# Mutating a minibinder against a DUF86 domain-containing protein

Target sequence: MQPNSRESGYLWDMLQAAIRLQEFTAGLSYEAYLESILLQSAVERQLEILGEAARRMSDDFRQAHPEIPWSDIIGQRNVIAHQYEEIRQERIWSVVTSDIPTLITQLEPLIPPLPPEIE

Starting binder sequence: MSEESKERLRRAIRRLRRKKRKRKDGDDDDEDENIEFWIRMLQRMLDNDDPFFLRTFERNARARQ

Predicted complex (target, then binder):
Amino acid sequence: MQPNSRESGYLWDMLQAAIRLQEFTAGLSYEAYLESILLQSAVERQLEILGEAARRMSDDFRQAHPEIPWSDIIGQRNVIAHQYEEIRQERIWSVVTSDIPTLITQLEPLIPPLPPEIE
Amino acid sequence: MSEESKERLRRAIRRLRRKKRKRKDGDDDDEDENIEFWIRMLQRMLDNDDPFFLRTFERNARARQ
């Protein structure tokens, strides 16, 4: 199922946030991550952006792509946005290091191809 | 981003807008949606001067190889 322009925008926002998560944590240990409130805040913000874009995605598109864990992505955003005292950094670290790489590979082919005029 | 690069983006956006206006044979609504998406994304890059946008774009282009 091809995304429309709005859906493509949500996919792009999801992909960009996921790539940022990977870049922000590249080469770091969990201990280094825990010692940086600045980094934790940045990671949490990107997870919130990712989940909000996923939440705005059309139901039809989400049903067409059940390989993407929409409920888990949206649920993580809800905890970060509304239940900050329930945020568990070990869970966030696991999501970023174990799940985000797979999500990137799933999102990349869904982005519309670049028109030749832009190259 | 340099002024030269911004001018190139503006030119690319104009080309895409012309392409969208010239489509007439009731071709593929998906292509029209893709053009609209890229106009919007390039406009965002121009407006926000966002270096992460370029890295995301470059990474996605390589992944399609």
């Amino acid at each position: 199922m091809q995304p429309n322009s709005r859906e493509s925008g949500y996919l792009w926002d999801m992909l960009q946030a996921a790539i940022r998560l990977q870049e922000f944590t590249a080469g770091l240990s969990y201990e280094a991550y825990l010692e940086s409130i600045l980094l934790q805040s940045a990671v949490e913000r990107q997870l919130e952006i990712l989940g909000e874009a996923a939440r705005r995605m059309s139901d039809d598109f989400r049903q067409a792509h059940p390989e993407i864990p929409w409920s888990d992505i949206i649920g993580q955003r809800n905890v970060i946005a509304h239940q900050y005292e329930e945020i568990r950094q070990e869970r966030i670290w696991s999501v970023v290091t174990s799940d985000i790489p797979t999500l990137i590979t799933q999102l990349e082919p869904l982005i519309p191809p670049l028109p030749p005029e832009i190259e | 981003m340099s002024e030269e690069s911004k001018e190139r983006l503006r030119r690319a956006i104009r080309r895409l807008r012309r392409k969208k206006r010239k489509r007439k044979d009731g071709d593929d609504d998906d292509e029209d949606e893709n053009i609209e998406f890229w106009i919007r994304m390039l406009q965002r890059m121009l407006d926000n001067d966002d270096p992460f946008f370029l890295r995301t774009f470059e990474r996605n282009a390589r992944a399609r190889q």

The site on the target, a DUF86 domain-containing protein, comprised a helical surface running from S5 to E23, a second patch around E108, and flanking loops, including a proline-rich tail from I111 to E119. The 65-residue binder laid its second and third helices against the helical surface, while its first helix met the tail. All structures and effects described here were computed, not measured.

Each candidate was made by mutating the current lead, initially the starting binder, and was compared with that lead.

## L16K/F37E/F52L

Binder L16 touched target P115 and I118, and binder F52 touched target R20 and F24. Binder F37 nestled among target S5, S8, G9, W12, I111 and P112. Following these mutations, the binder was predicted to bind far less tightly, and no reliable complex emerged. Placing charges at two nonpolar contacts was a plausible cause, although the three effects could not be separated.

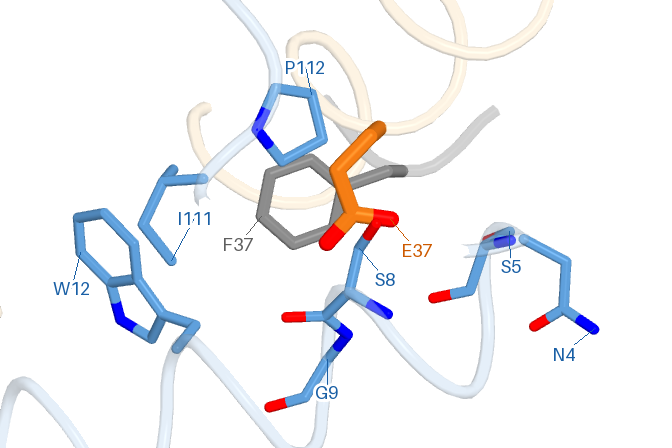
F37E overlaid on the lead's pose near target S5, W12 and P112, with the old side chain gray, the new one orange and target residues blue. Dashes in these pictures mark polar contacts in a single prediction; only those that persist from model to model count as bonds in the text.

## T56W

Binder T56 lay against target W12, L15, Q16 and I19. The predicted binding comparison favored the current lead. Tryptophan kept target W12 and L15 and reached I111, but gave up Q16 and I19. Binder R59 also lost target I19 and a hydrogen bond to Q22, suggesting that the bulky indole disturbed the seating of helix 3.

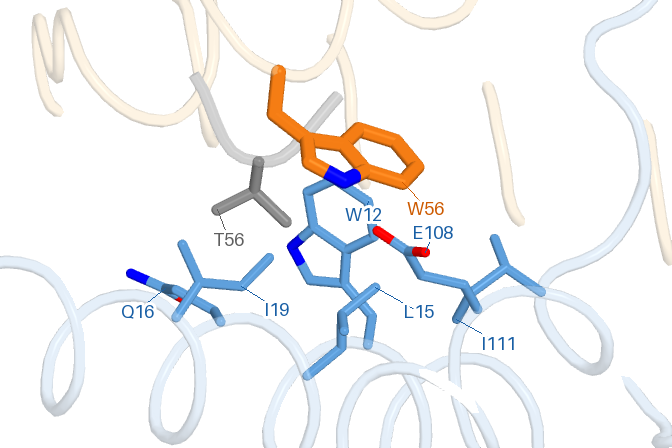
T56W with target W12, L15, Q16, I19 and I111.

## L42D/D50S/F57W

Binder L42 contacted target I118, binder D50 formed a salt bridge with target R20, and binder F57 rested on target W12 and L114. Computed affinity fell sharply, and the candidate could not be placed with confidence. A charge at a hydrophobic contact, a missing ion pair and an enlarged ring could each have contributed.

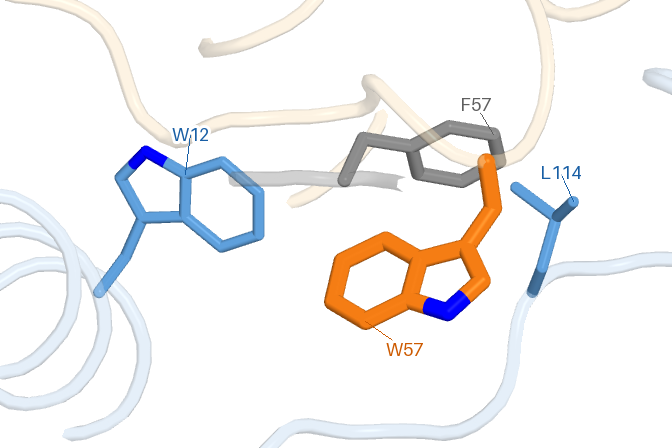
F57W superimposed on the lead's pose, beside target W12 and L114.

## A12R/D50N/R64F

Binder A12 touched target I118, binder D50 paired with target R20, and binder R64 hydrogen-bonded to the backbone of target E108 and I111. The candidate was expected to bind less tightly. Binder R12 reached target L114, bonded to the P115 backbone and formed a salt bridge with E117, while binder K19 lost its own bridge to that glutamate. Neither N50 nor F64 of the binder held a steady contact, so the polar losses probably outweighed the gains.

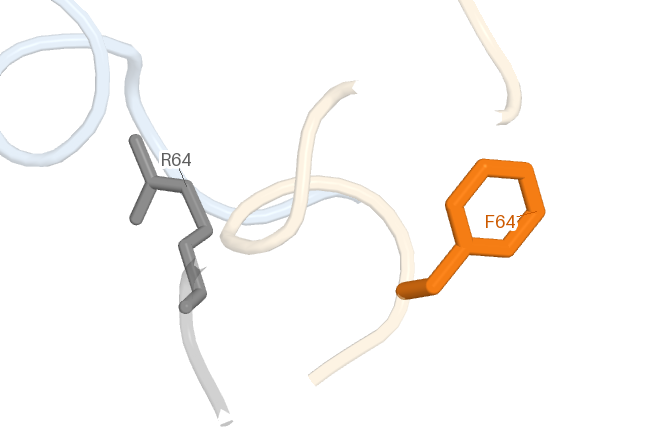
R64F, with the earlier binder overlaid on the candidate's pose and no target residue near enough to draw.

## E33Q/R40Y/R64K

Binder E33 touched target N4 and bonded to the S5 backbone. Binder R40 hydrogen-bonded to both the backbone and side chain of target S5, and binder R64 to the backbone of target E108 and I111. The current lead had a large advantage in predicted binding, and the candidate had no dependable pose. Arginine can donate several hydrogen bonds at once, which tyrosine and lysine may have failed to reproduce, but no mutation was isolated.

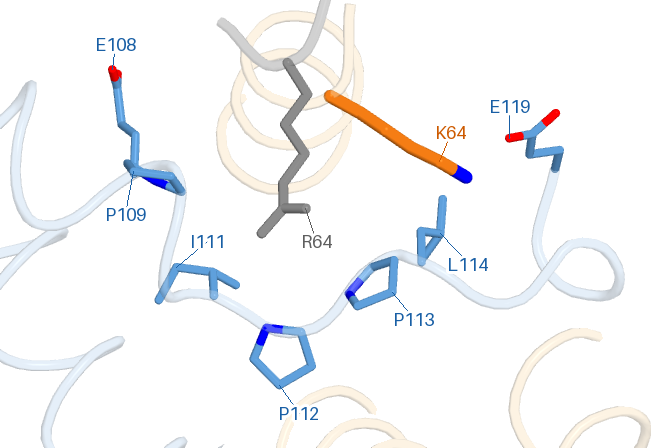
R64K overlaid on the lead's pose, near target E108, P109, I111 and P112.

## T56F

Binder T56 contacted target W12, L15, Q16 and I19. Modelled affinity was essentially maintained, and the lead was kept. Phenylalanine touched only target W12 and L15, and binder R59 lost the same contacts as with T56W. Those losses alone therefore could not explain the tryptophan result. The smaller ring may simply have been easier to accommodate.

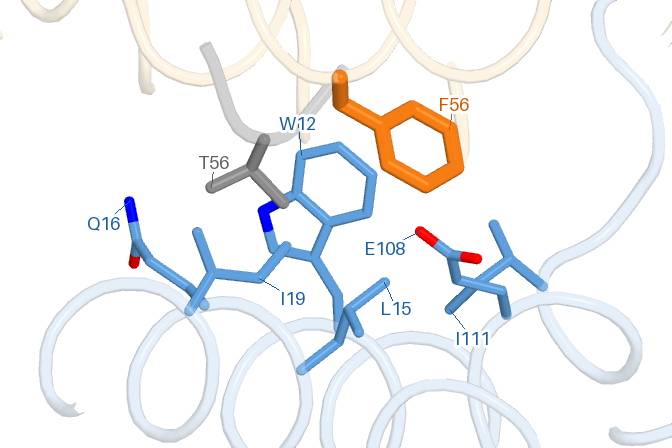
T56F among target W12, L15, Q16 and I19.

## E33D

Binder E33 lay against target N4 and hydrogen-bonded to the backbone of target S5. With aspartate, the binder was predicted to bind about as tightly as the current lead, which was retained. The shorter side chain touched both residues without the hydrogen bond, suggesting that this bond was dispensable.

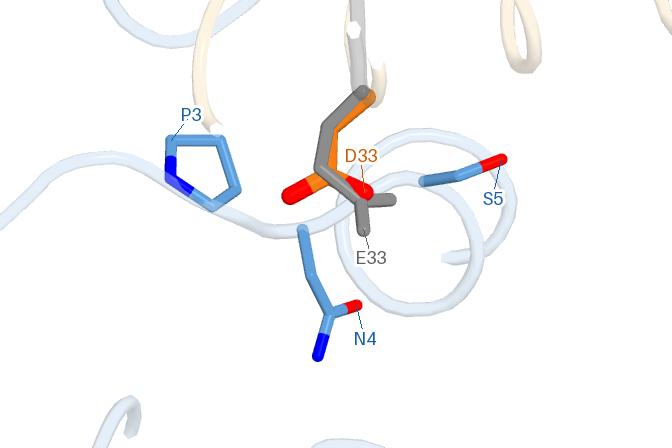
E33D beside target P3, N4 and S5.

## D30S

Binder D30 touched only target Q2, at the edge of the site. The computed binding comparison was a tie, leaving the lead unchanged. Serine scarcely reached target Q2, so this peripheral contact apparently contributed little.

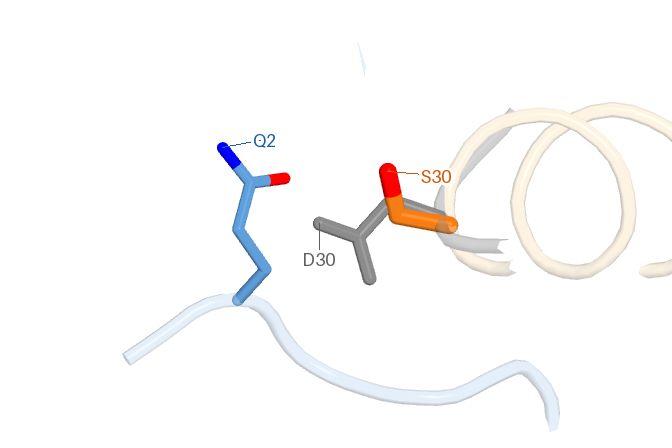
D30S next to target Q2.

## F37S

The ring of binder F37 lay between target S5, S8, G9 and W12 on one side and I111 and P112 on the other. Predicted affinity dropped steeply, and no credible pose remained. This single mutation showed how much the modelled interface depended on F37. Small residues such as target G9 leave a hollow on a helix, which a phenyl ring could presumably fill and serine could not.

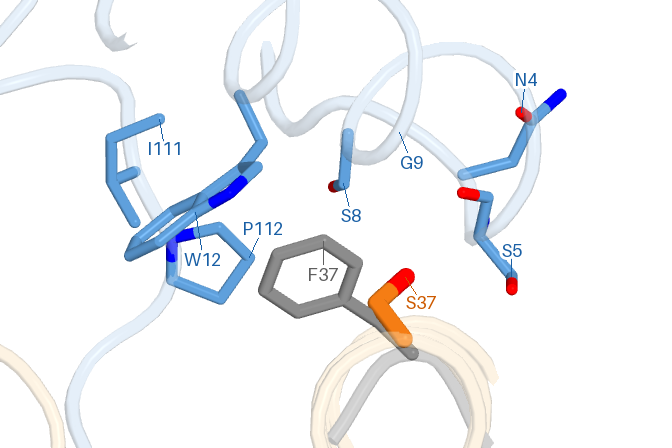
F37S placed on the lead's pose, among target S5, S8, G9, W12, I111 and P112.

## N34A/F37M/R40S

Binder N34 touched target P112, binder F37 filled the hollow beside target G9 and W12, and binder R40 bonded to target S5. The candidate was predicted to bind much less tightly, and its position was uncertain. Flexible methionine may have been a poor substitute for a flat ring, though shortening the other two side chains could also have mattered.

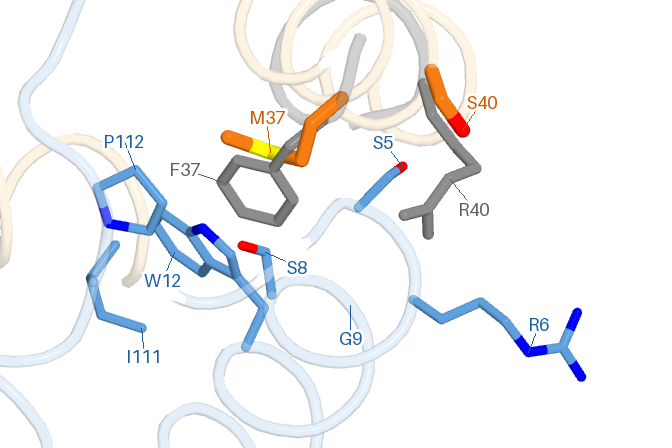
F37M and R40S with target S5, R6, G9, W12 and P112.

## N60I

Binder N60 lay against target L15 and I111 and hydrogen-bonded to the backbone of target E108. Predicted binding favored the candidate, which became the current lead. Isoleucine gave up the hydrogen bond but kept target L15 and I111 and added W12, while binder R64 gained a bond to the target P112 backbone. A branched hydrocarbon probably suited this nonpolar patch better than an amide, which is costly to remove from water.

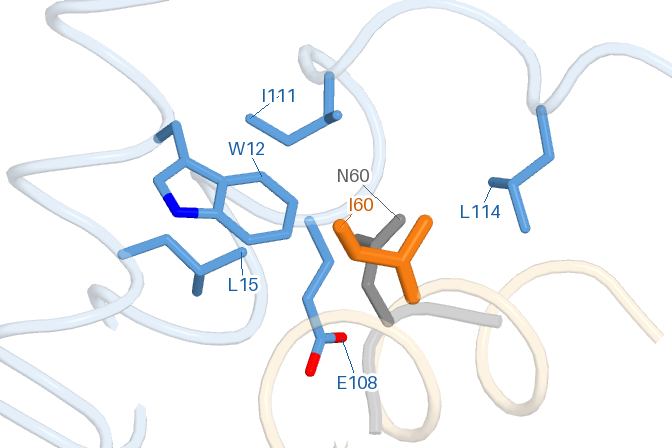
N60I with target W12, L15, E108, I111 and L114.

## N34V

In the lead, now carrying N60I, binder N34 rested on target P112. Computed affinity held roughly level, and the mutation was not adopted. Valine made the same contact, while binder A12 lost target I118. Added hydrophobicity apparently offered little at this position.

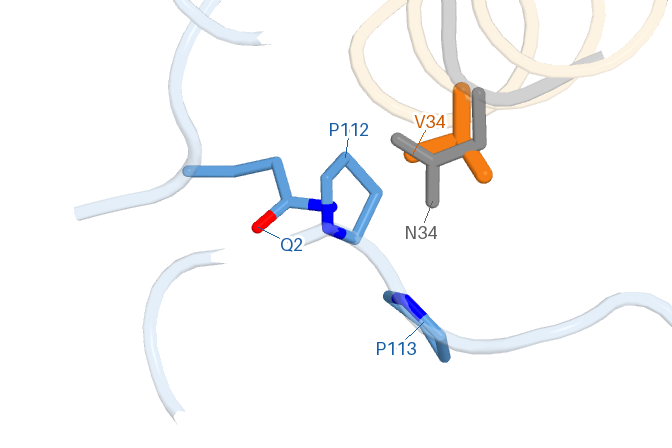
N34V near target Q2, P112 and P113.

## D30E/F53E/T56N

Binder D30 touched target Q2, and binder F53 lay on target W12. Binder T56 contacted target W12, L15 and I19 and, in this lead, hydrogen-bonded to Q16. The candidate was predicted to bind far more tightly and became the current lead.

Binder E30 still touched target Q2. Binder E53 hydrogen-bonded to target W12 and contacted Q16, despite lying near the like charge of target D13. Binder N56 retained target I19 and the bond to Q16, and binder M45 now reached target W12. A tryptophan offers a polar NH as well as a nonpolar face, and satisfying both may have helped. The gain, however, could be assigned only to the three mutations together.

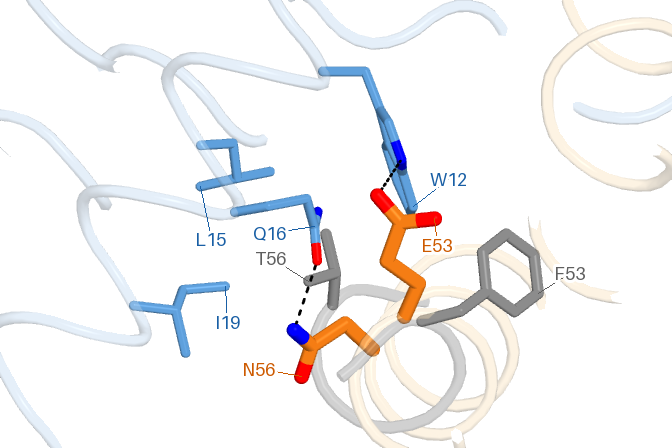
T56N and F53E with target W12, L15, Q16 and I19.

## R15K

In the lead, now also carrying D30E/F53E/T56N, binder R15 lay against target I118. Neither design had a clear edge in predicted binding, so arginine stayed. Lysine preserved the contact, probably because both residues offer a long aliphatic stem.

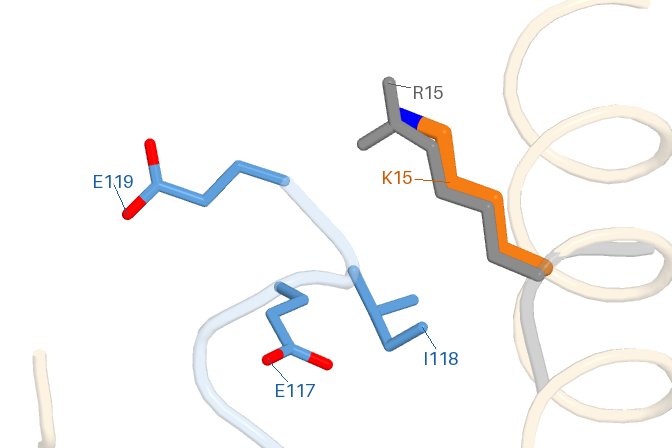
R15K beside target E117, I118 and E119.

## L16M/F37T/F52A

Binder L16 touched target P115 and I118, binder F37 occupied its hollow, and binder F52 covered target Q16, I19 and R20. Modelled affinity decreased greatly. Binder M16 kept both contacts and added target E117, but binder T37 reached only target S5, and binder A52 had no lasting partner. Removal of the two rings was the likely cause, with their shares unresolved.

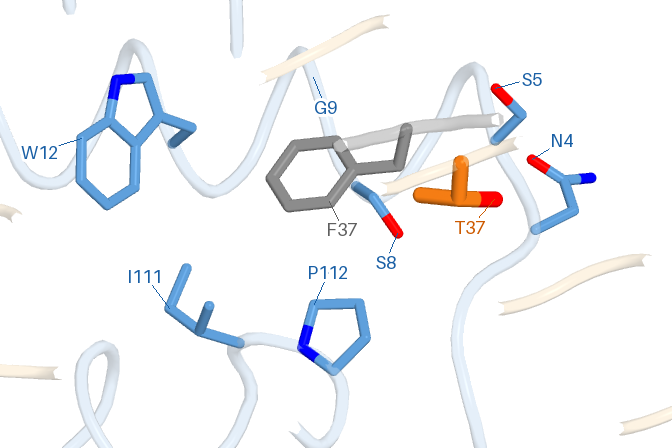
F37T among target S5, S8, G9, W12, I111 and P112.

## A12G/R15T/F52L

Binder A12 only grazed target I118, binder R15 lay against it, and binder F52 spanned target Q16, I19 and R20. The candidate was expected to bind much less tightly. Contacts at binder positions 12 and 15 changed little, whereas binder L52 retained only target R20. Reduced coverage there may have hurt, as may the poorer helix-forming tendencies of glycine and threonine.

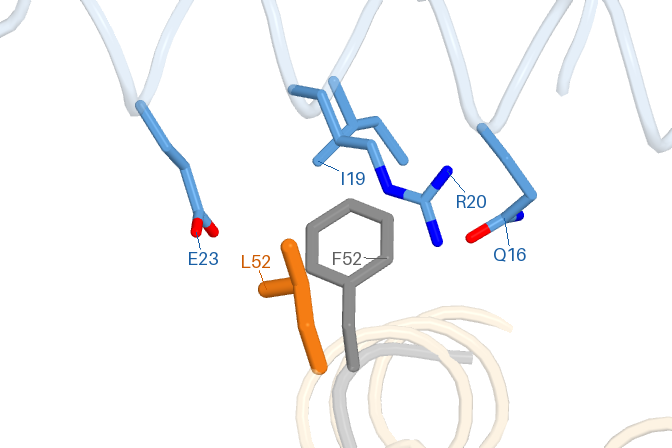
F52L with target Q16, I19, R20 and E23.

## F37A

Binder F37 contacted target S5, S8, G9, W12, I111 and P112, and its backbone bonded to S5. The current lead was strongly favored in predicted binding. Alanine touched only target S5, and binder W38 lost target W12 while gaining P115 and I118. Since nonpolar alanine fared poorly just as polar serine had, the missing ring volume was probably the main problem.

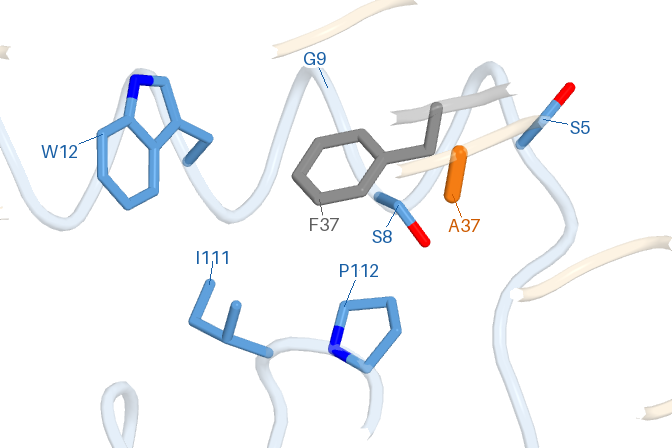
F37A with target S5, S8, G9, W12, I111 and P112.

## K19F

Binder K19 touched target P115 and formed a salt bridge with target E117. Predicted affinity was about the same, and the lead was retained. Phenylalanine kept the proline contact without the bridge, and a few contacts elsewhere lapsed, including the bond from binder E53 to target W12. The salt bridge seemed unnecessary, although a ring against proline may have offset its loss.

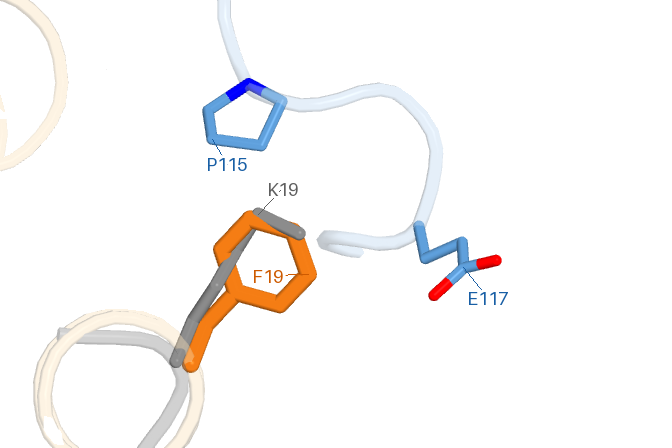
K19F beside target P115 and E117.

## The resulting design

The best design carried D30E/F53E/T56N/N60I. It had a confidently modelled interface and was predicted to bind far more tightly than the starting binder.

Final binder sequence: MSEESKERLRRAIRRLRRKKRKRKDGDDDEEDENIEFWIRMLQRMLDNDDPFELRNFERIARARQ

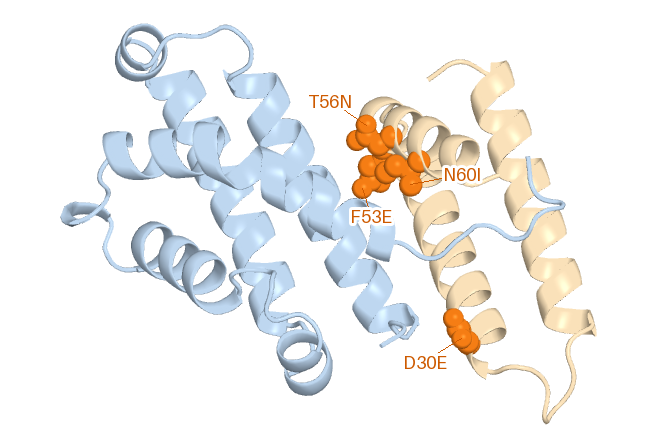
The final complex, with the target pale blue, the binder pale orange and side chains differing from the start as orange spheres.

## What the target wants from a binder

The predictions favored a nonpolar core around target W12. Phenylalanine at binder position 37 was the clearest requirement, filling the hollow beside target G9, I111 and P112. Isoleucine at binder position 60 was preferred to asparagine on the neighboring hydrophobic patch. Binder W38, M41, M45 and F57 completed the packing around the indole, though none was tested alone.

Toward target Q16, the favored design had polar E53 and N56, introduced together with E30. It also kept F52 over target I19 and R20, D50 paired with target R20, and R40 and R64 bonded to the target backbone. Every candidate altering one of those four was predicted to bind less tightly, but always alongside other mutations. Binder positions 15, 19, 30, 33 and 34 each tolerated the single substitution tried.

The predictions argued most firmly against a small residue at binder position 37, and also against tryptophan at position 56. They favored matching each side chain to its surroundings over simply adding bulk or hydrophobicity.